Researcher: The target is a DUF2384 domain-containing protein from Endobacter medicaginis, and the binder is a 66-residue minibinder.

Target sequence: MSTPAASSDTPTDAESAAAVKAVLALMERWQLSDSQQCAVLGIDAAQLAEWRAGRVELRPVDARSLGLLLSIHRSLRMAFTDPERGYAWVRKPNEAFAGRSALNVMCEPGGLERVAAYLAAEIMIQ

Starting binder: SIEEIIADLTEEERAIFRFLRSQYRKKGEDMAKELGEPIAPFVEAFLKGQAPVIKASAKDIVAVIN

Predicted structure:
């Protein structure tokens, strides 16, 4: 039942640290509070403090959340020439989310997937 | 090839590229299972097709840090 090592999808420590550093910087650009960062990442405040200190260990669900956040950023970079407009978009009330912001949706269980899918569909339609 | 695609990336960009590629590999494996395709060749083709997008993403992401 062992998984072949060559097909492992486990990031190295350096890769994990780089992804966390990038997402923490991204969420500062989105102007998220600490509680919003915890909700979006699905981690508690103690774990967030560890990541900020550079002590990074990722569960598979953590790596998936980081990947989804980075894909949201990429979609916004495709949608907006000015990166600042993409950062602002995350906080804006949005009719596609019943008047809530994408940030509000991302704080909910399954919300990262919803926002990522919405943006991917919007890019494809255009 | 992957090595040619990432040859001009910085060390930090390569780390992000490889992180994203690991997530895309997992996504490709899930897609292959859902479609009933042989996993290894499907994932290889999927990752090859996604490599330019992943590279662009890595560059955009490192720009956020710096």
């Amino acid at each position: 039942m062992s998984t072949p090592a060559a097909s492992s999808d486990t990031p190295t420590d350096a890769e994990s640290a780089a992804a966390v550093k990038a997402v923490l910087a991204l969420m500062e650009r989105w102007q998220l509070s600490d509680s919003q960062q915890c909700a979006v990442l699905g981690i508690d405040a103690a774990q967030l403090a560890e990541w900020r200190a550079g002590r990074v260990e990722l569960r598979p669900v953590d790596a998936r959340s980081l990947g989804l956040l980075l894909s949201i950023h990429r979609s916004l970079r495709m949608a907006f020439t000015d990166p600042e407009r993409g950062y602002a978009w995350v906080r804006k009330p949005n009719e596609a989310f019943a008047g809530r912001s994408a940030l509000n949706v991302m704080c909910e269980p399954g919300g990262l997937e919803r926002v990522a899918a919405y943006l991917a569909a919007e890019i494809m339609i255009q | 090839s992957i090595e040619e695609i990432i040859a001009d990336l910085t060390e930090e960009e390569r780390a992000i590229f490889r992180f994203l590629r690991s997530q895309y590999r997992k996504k490709g494996e899930d897609m292959a299972k859902e479609l009933g395709e042989p996993i290894a060749p499907f994932v290889e083709a999927f990752l090859k097709g996604q490599a330019p997008v992943i590279k662009a993403s890595a560059k955009d992401i490192v720009a956020v840090i710096n």

What does the site look like?

Modeller: It is mostly helical, spanning target residues A14 to R29 and P60 to R77, with a loop around D9 and P11 alongside. The binder meets it with its second and third helices. All structures and outcomes here are computed rather than measured, with binding judged by a model's score for the interface.

Researcher: The first trial is I61V, in the binder's third helix, where I61 rests against target L70. What happens?

Modeller: The score is about level, so the start remains the working design. Valine still reaches target L70, and binder D60 gains a backbone hydrogen bond with target H73. Isoleucine's extra carbon seems dispensable.

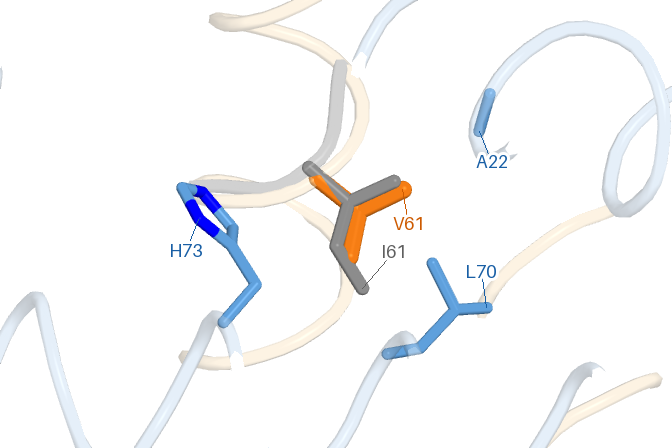
I61V beside target A22, L70 and H73, with the old side chain gray, the new one orange and target residues blue. These views use one predicted model apiece and draw its polar contacts as dashes; a bond that most other predictions lack is treated as absent in the text.

Researcher: What about F19M/V64I? F19, in the second helix, contacts target P11, E15, A19, A63, L66 and L70. V64, in the third, meets target A25, L26, R29 and H73.

Modeller: The pair is far inferior by the score and is dropped. The pose shifts, M19 misses target P11 and E15, and I64 packs against target R77 instead, though a backbone hydrogen bond with R29 survives. Disturbed packing at either position could be responsible.

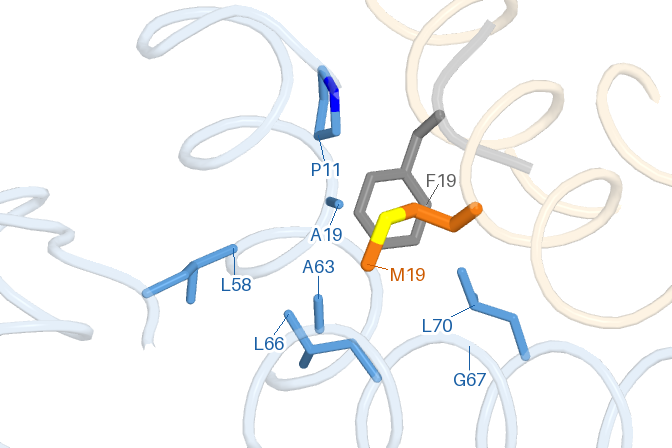
F19M among target P11, A19, A63, L66 and L70.

Researcher: Next is R18F/S57E. R18, in the second helix, lies against target E15, and S57, in the third, against target R74.

Modeller: This is superior by the score and becomes the working design. F18 still touches target E15, while E57 adds a salt bridge to target R74. That charge pairing may help, but neither change is tested alone.

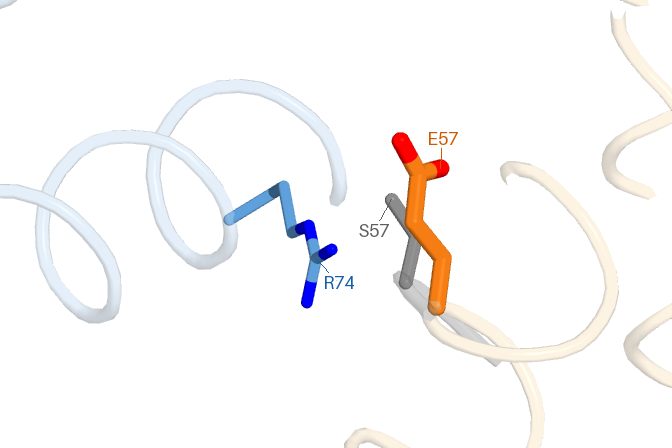
S57E next to target R74.

Researcher: And D60L/V64L? Binder D60 has a hydrogen bond to target H73 and a salt bridge to R77, while binder V64 now touches target R29 and H73.

Modeller: By the score it is superior, and both leucines are carried forward. L60 lies along target H73 and R77, and L64 extends to target L26. Added nonpolar contact plausibly outweighs the lost polar bonds, though the two contributions cannot be separated.

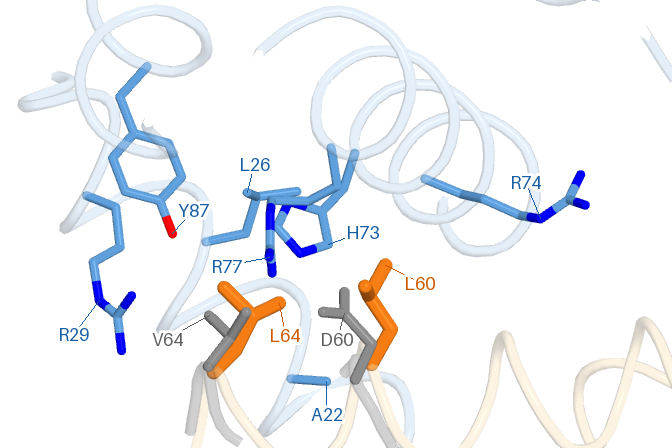
D60L/V64L with target L26, R29, H73, R74 and R77.

Researcher: In S22K/A56Q, second-helix S22 only grazes target D9 and P11, and third-helix A56 has no lasting contact. How does it fare?

Modeller: It scores about the same and is not kept. K22 reaches target S8 and T10, hydrogen bonds to the T10 backbone and forms a salt bridge with E15, while binder Q56 finds no partner. The cost of taking polar groups out of water may offset the new bonds.

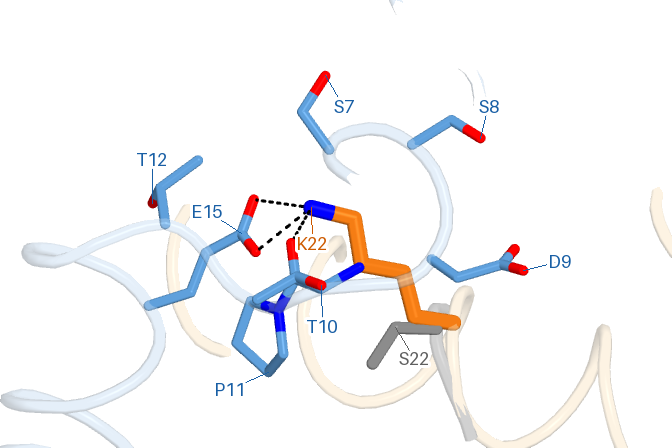
S22K near target S8, D9, T10, P11 and E15.

Researcher: Then F18Y/A63K. Binder F18 leans on target E15, and binder A63, in the third helix, just brushes target R29.

Modeller: There is no real difference, so the working design stands. Both new residues repeat the old contacts, suggesting that the added hydroxyl and charge have little to do.

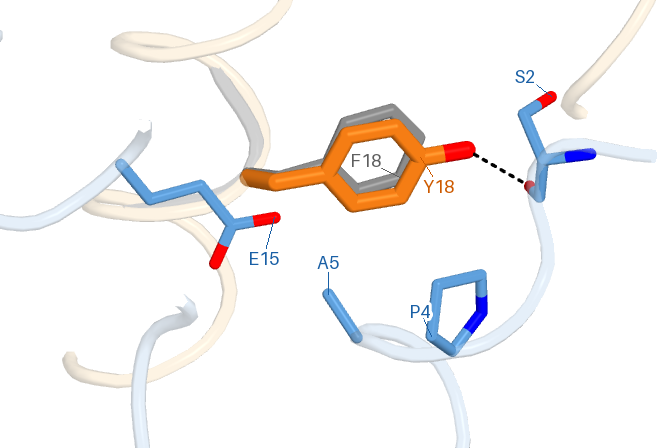
F18Y with target S2, P4, A5 and E15.

Researcher: What of L60K/I65E? L60 covers target H73 and R77, and I65, near the binder's end, sits against target K21 and A22.

Modeller: That variant is inferior by the score and is set aside. E65 gains a salt bridge to target K21, but K60 hardly reaches target H73, and binder L64 stops packing against target R29. Lysine may be unwelcome near the target's arginines, although losing the nonpolar isoleucine could also matter.

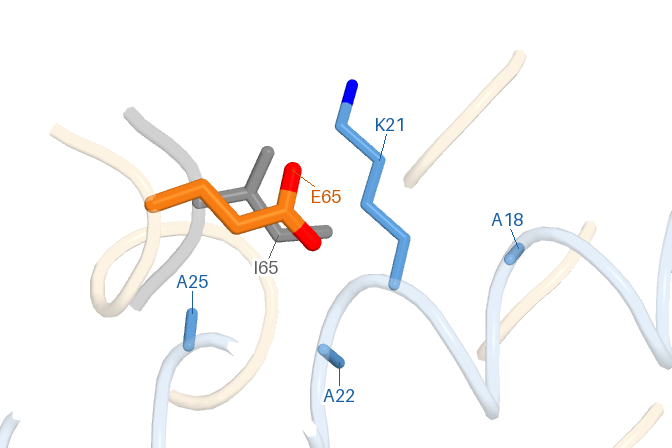
I65E beside target A18, K21, A22 and A25.

Researcher: F19L/E57S alters the ring lodged among target A19, A63, L66 and L70, and the glutamate resting on target R74. What follows?

Modeller: A far inferior result by the score, so both are discarded. The binder cannot be placed reliably, leaving no new contacts to interpret. Since the starting binder docks with serine at 57, the lost ring is the likelier cause.

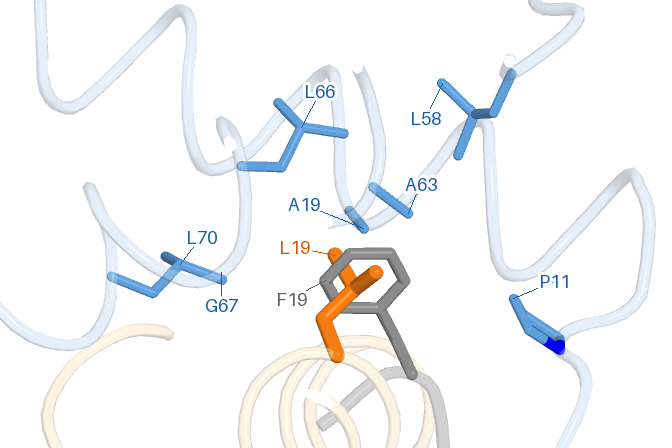
F19L among target P11, A19, L58, A63, L66 and L70.

Researcher: E29K reverses a second-helix charge that has no consistent target partner in the working design.

Modeller: The score is essentially unchanged, and E29 stays. K29 forms a salt bridge with target D9, but a pairing with a possibly mobile loop may be worth little.

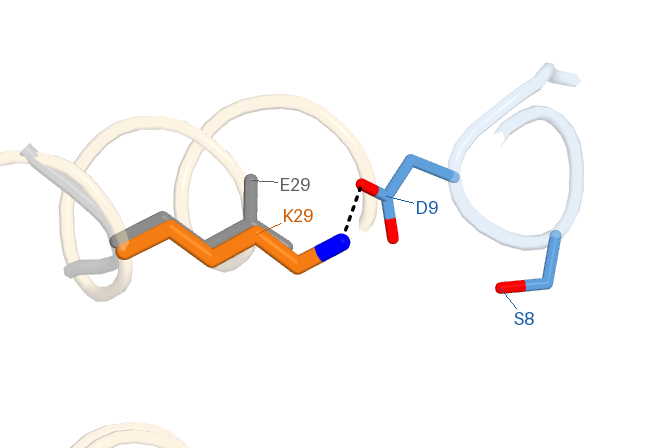
E29K near target S8 and D9.

Researcher: What does S22K do alone, replacing the serine that skims target D9 and P11?

Modeller: It roughly ties with the working design and is left out. Lysine again bonds to the target's T10 backbone and E15, so these polar contacts appear to bring no net benefit.

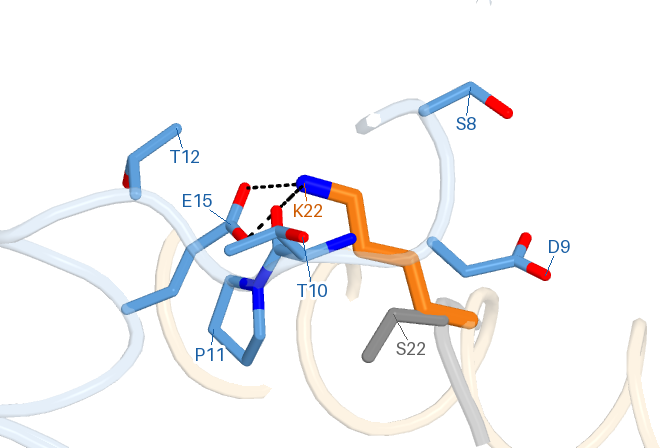
S22K with target D9, T10, P11 and E15.

Researcher: Now E12R/E29N, both in the second helix. E12 makes a salt bridge with target K21, and E29 has no regular contact.

Modeller: The two designs are comparable by the score, so nothing is adopted. R12 lies against target K21 despite their like charges, and N29 is unengaged. The original salt bridge is apparently not essential.

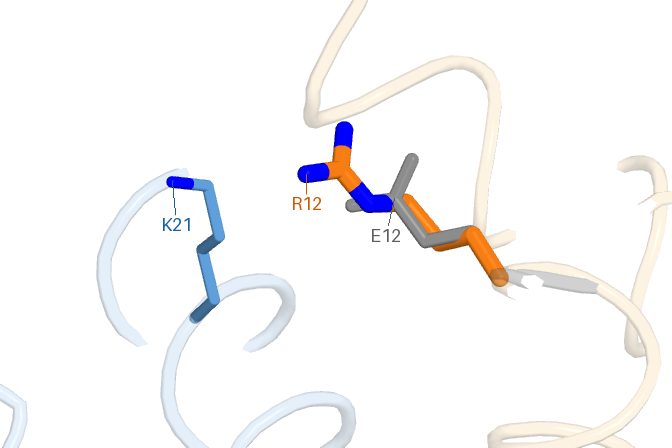
E12R beside target K21.

Researcher: How about R25E/L60P? R25, in the second helix, hydrogen bonds to the backbone of target S7, and L60 lies across target H73 and R77.

Modeller: By the score this is far inferior, and it is rejected. E25 loses the bond, while P60 touches target R77 and has a backbone hydrogen bond with H73. Proline probably strains the third helix, though the change at 25 may share the blame.

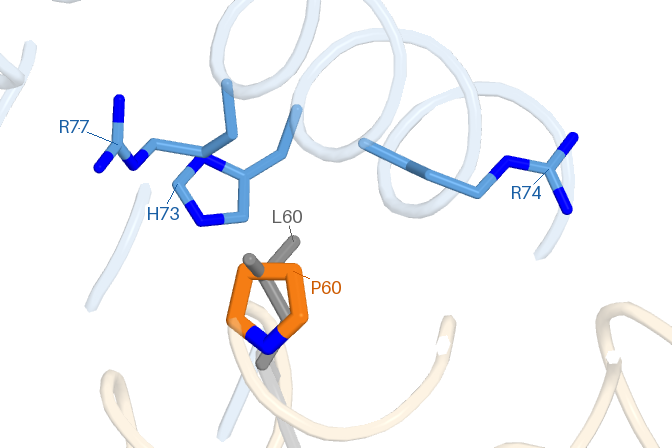
L60P with target H73, R74 and R77.

Researcher: And A56Q by itself, where the alanine makes no persistent contact?

Modeller: The score hardly moves, and alanine is retained. Glutamine does not engage the target either, which probably explains it.

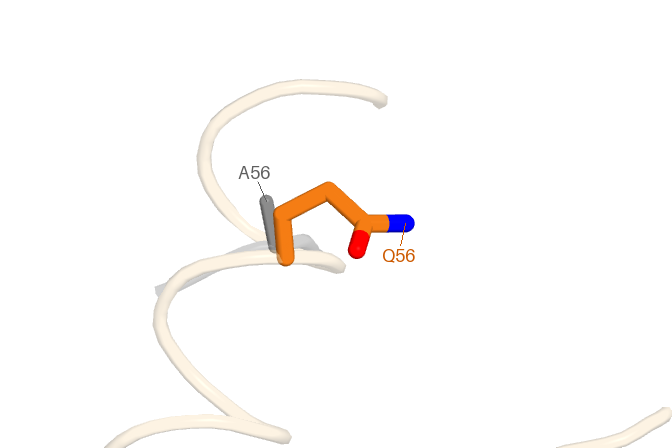
A56Q, with no target residue near enough to draw.

Researcher: F19M/R25A replaces the ring between target P11, A19 and L66, along with the arginine bonded to target S7.

Modeller: It comes out far inferior by the score and is not kept. A25 has no stable contact, and although M19 retains several neighbours, the pose shifts: binder E12, I16 and L20 lose target K21, A18 and L70, respectively. Both methionine variants move the binder, suggesting that the rigid ring helps position it.

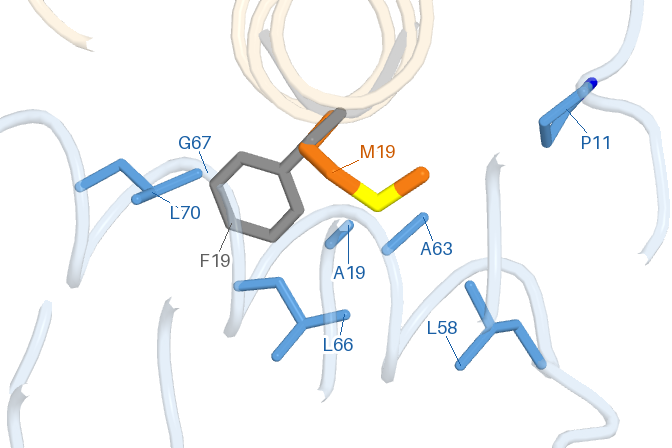
F19M among target P11, A19, L58, A63, L66 and L70, with the old binder laid onto the new pose.

Researcher: I61S puts a small polar residue where isoleucine meets target L70. What is the result?

Modeller: Serine is superior by the score and joins the working design. It still touches target L70. Binder F19 trades that same leucine for target S16 and L58, and binder Q23 gains a hydrogen bond to the backbone of target R64. Serine may leave room for the second helix to settle, where the smaller trim to valine does not.

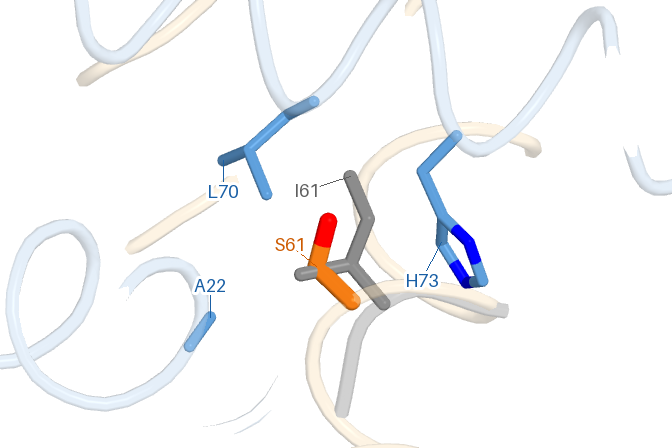
I61S beside target A22, L70 and H73.

Researcher: Consider F19K/Q23M. F19 now contacts target P11, E15, S16, A19, L58, A63 and L66. Q23, a turn along the helix, touches target A63 and bonds to the R64 backbone.

Modeller: The score rates it far inferior, so the working design holds. No dependable pose emerges. Burying a charge in a largely nonpolar pocket is probably costly, and losing the glutamine's hydrogen bond may add to that.

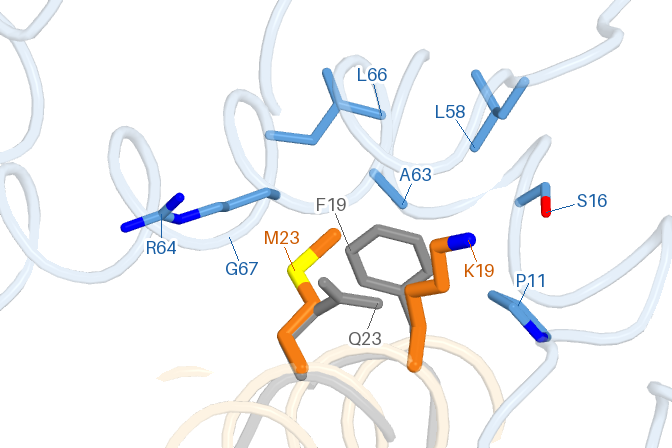
F19K/Q23M laid onto the earlier design's pose, near target P11, S16, L58, A63, R64 and L66.

Researcher: Which design is best overall?

Modeller: The one carrying R18F/S57E/D60L/I61S/V64L. It is far superior to the start by the score, and its interface is predicted with confidence.

Final binder: SIEEIIADLTEEERAIFFFLRSQYRKKGEDMAKELGEPIAPFVEAFLKGQAPVIKAEAKLSVALIN

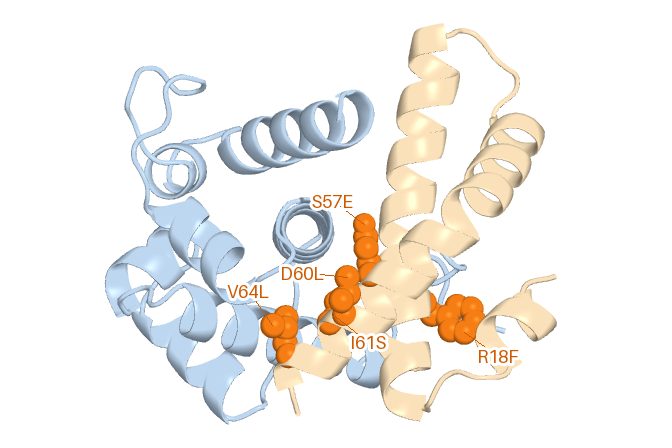
The whole final complex, with the target pale blue, the binder pale orange and side chains that differ from the start as orange spheres.

Researcher: So what does this target want from a binder?

Modeller: The predictions favor phenylalanine at binder position 19, in the pocket around target A19, L58, A63 and L66. Around it, binder I16, F18 and L20 supply packing, and Q23 a hydrogen bond. On the third helix, they favor a small serine at 61, leucines at 60 and 64 against the target's R77 and L26 regions, and glutamate at 57 near target S71 and R74, with I65 retained. Of the adopted changes, only the serine is assessed alone.

Extra salt bridges from binder positions 22 and 29 bring no predicted gain. The things to avoid appear to be methionine, leucine or lysine at 19 and lysine or proline at 60, although each is seen only alongside a second change.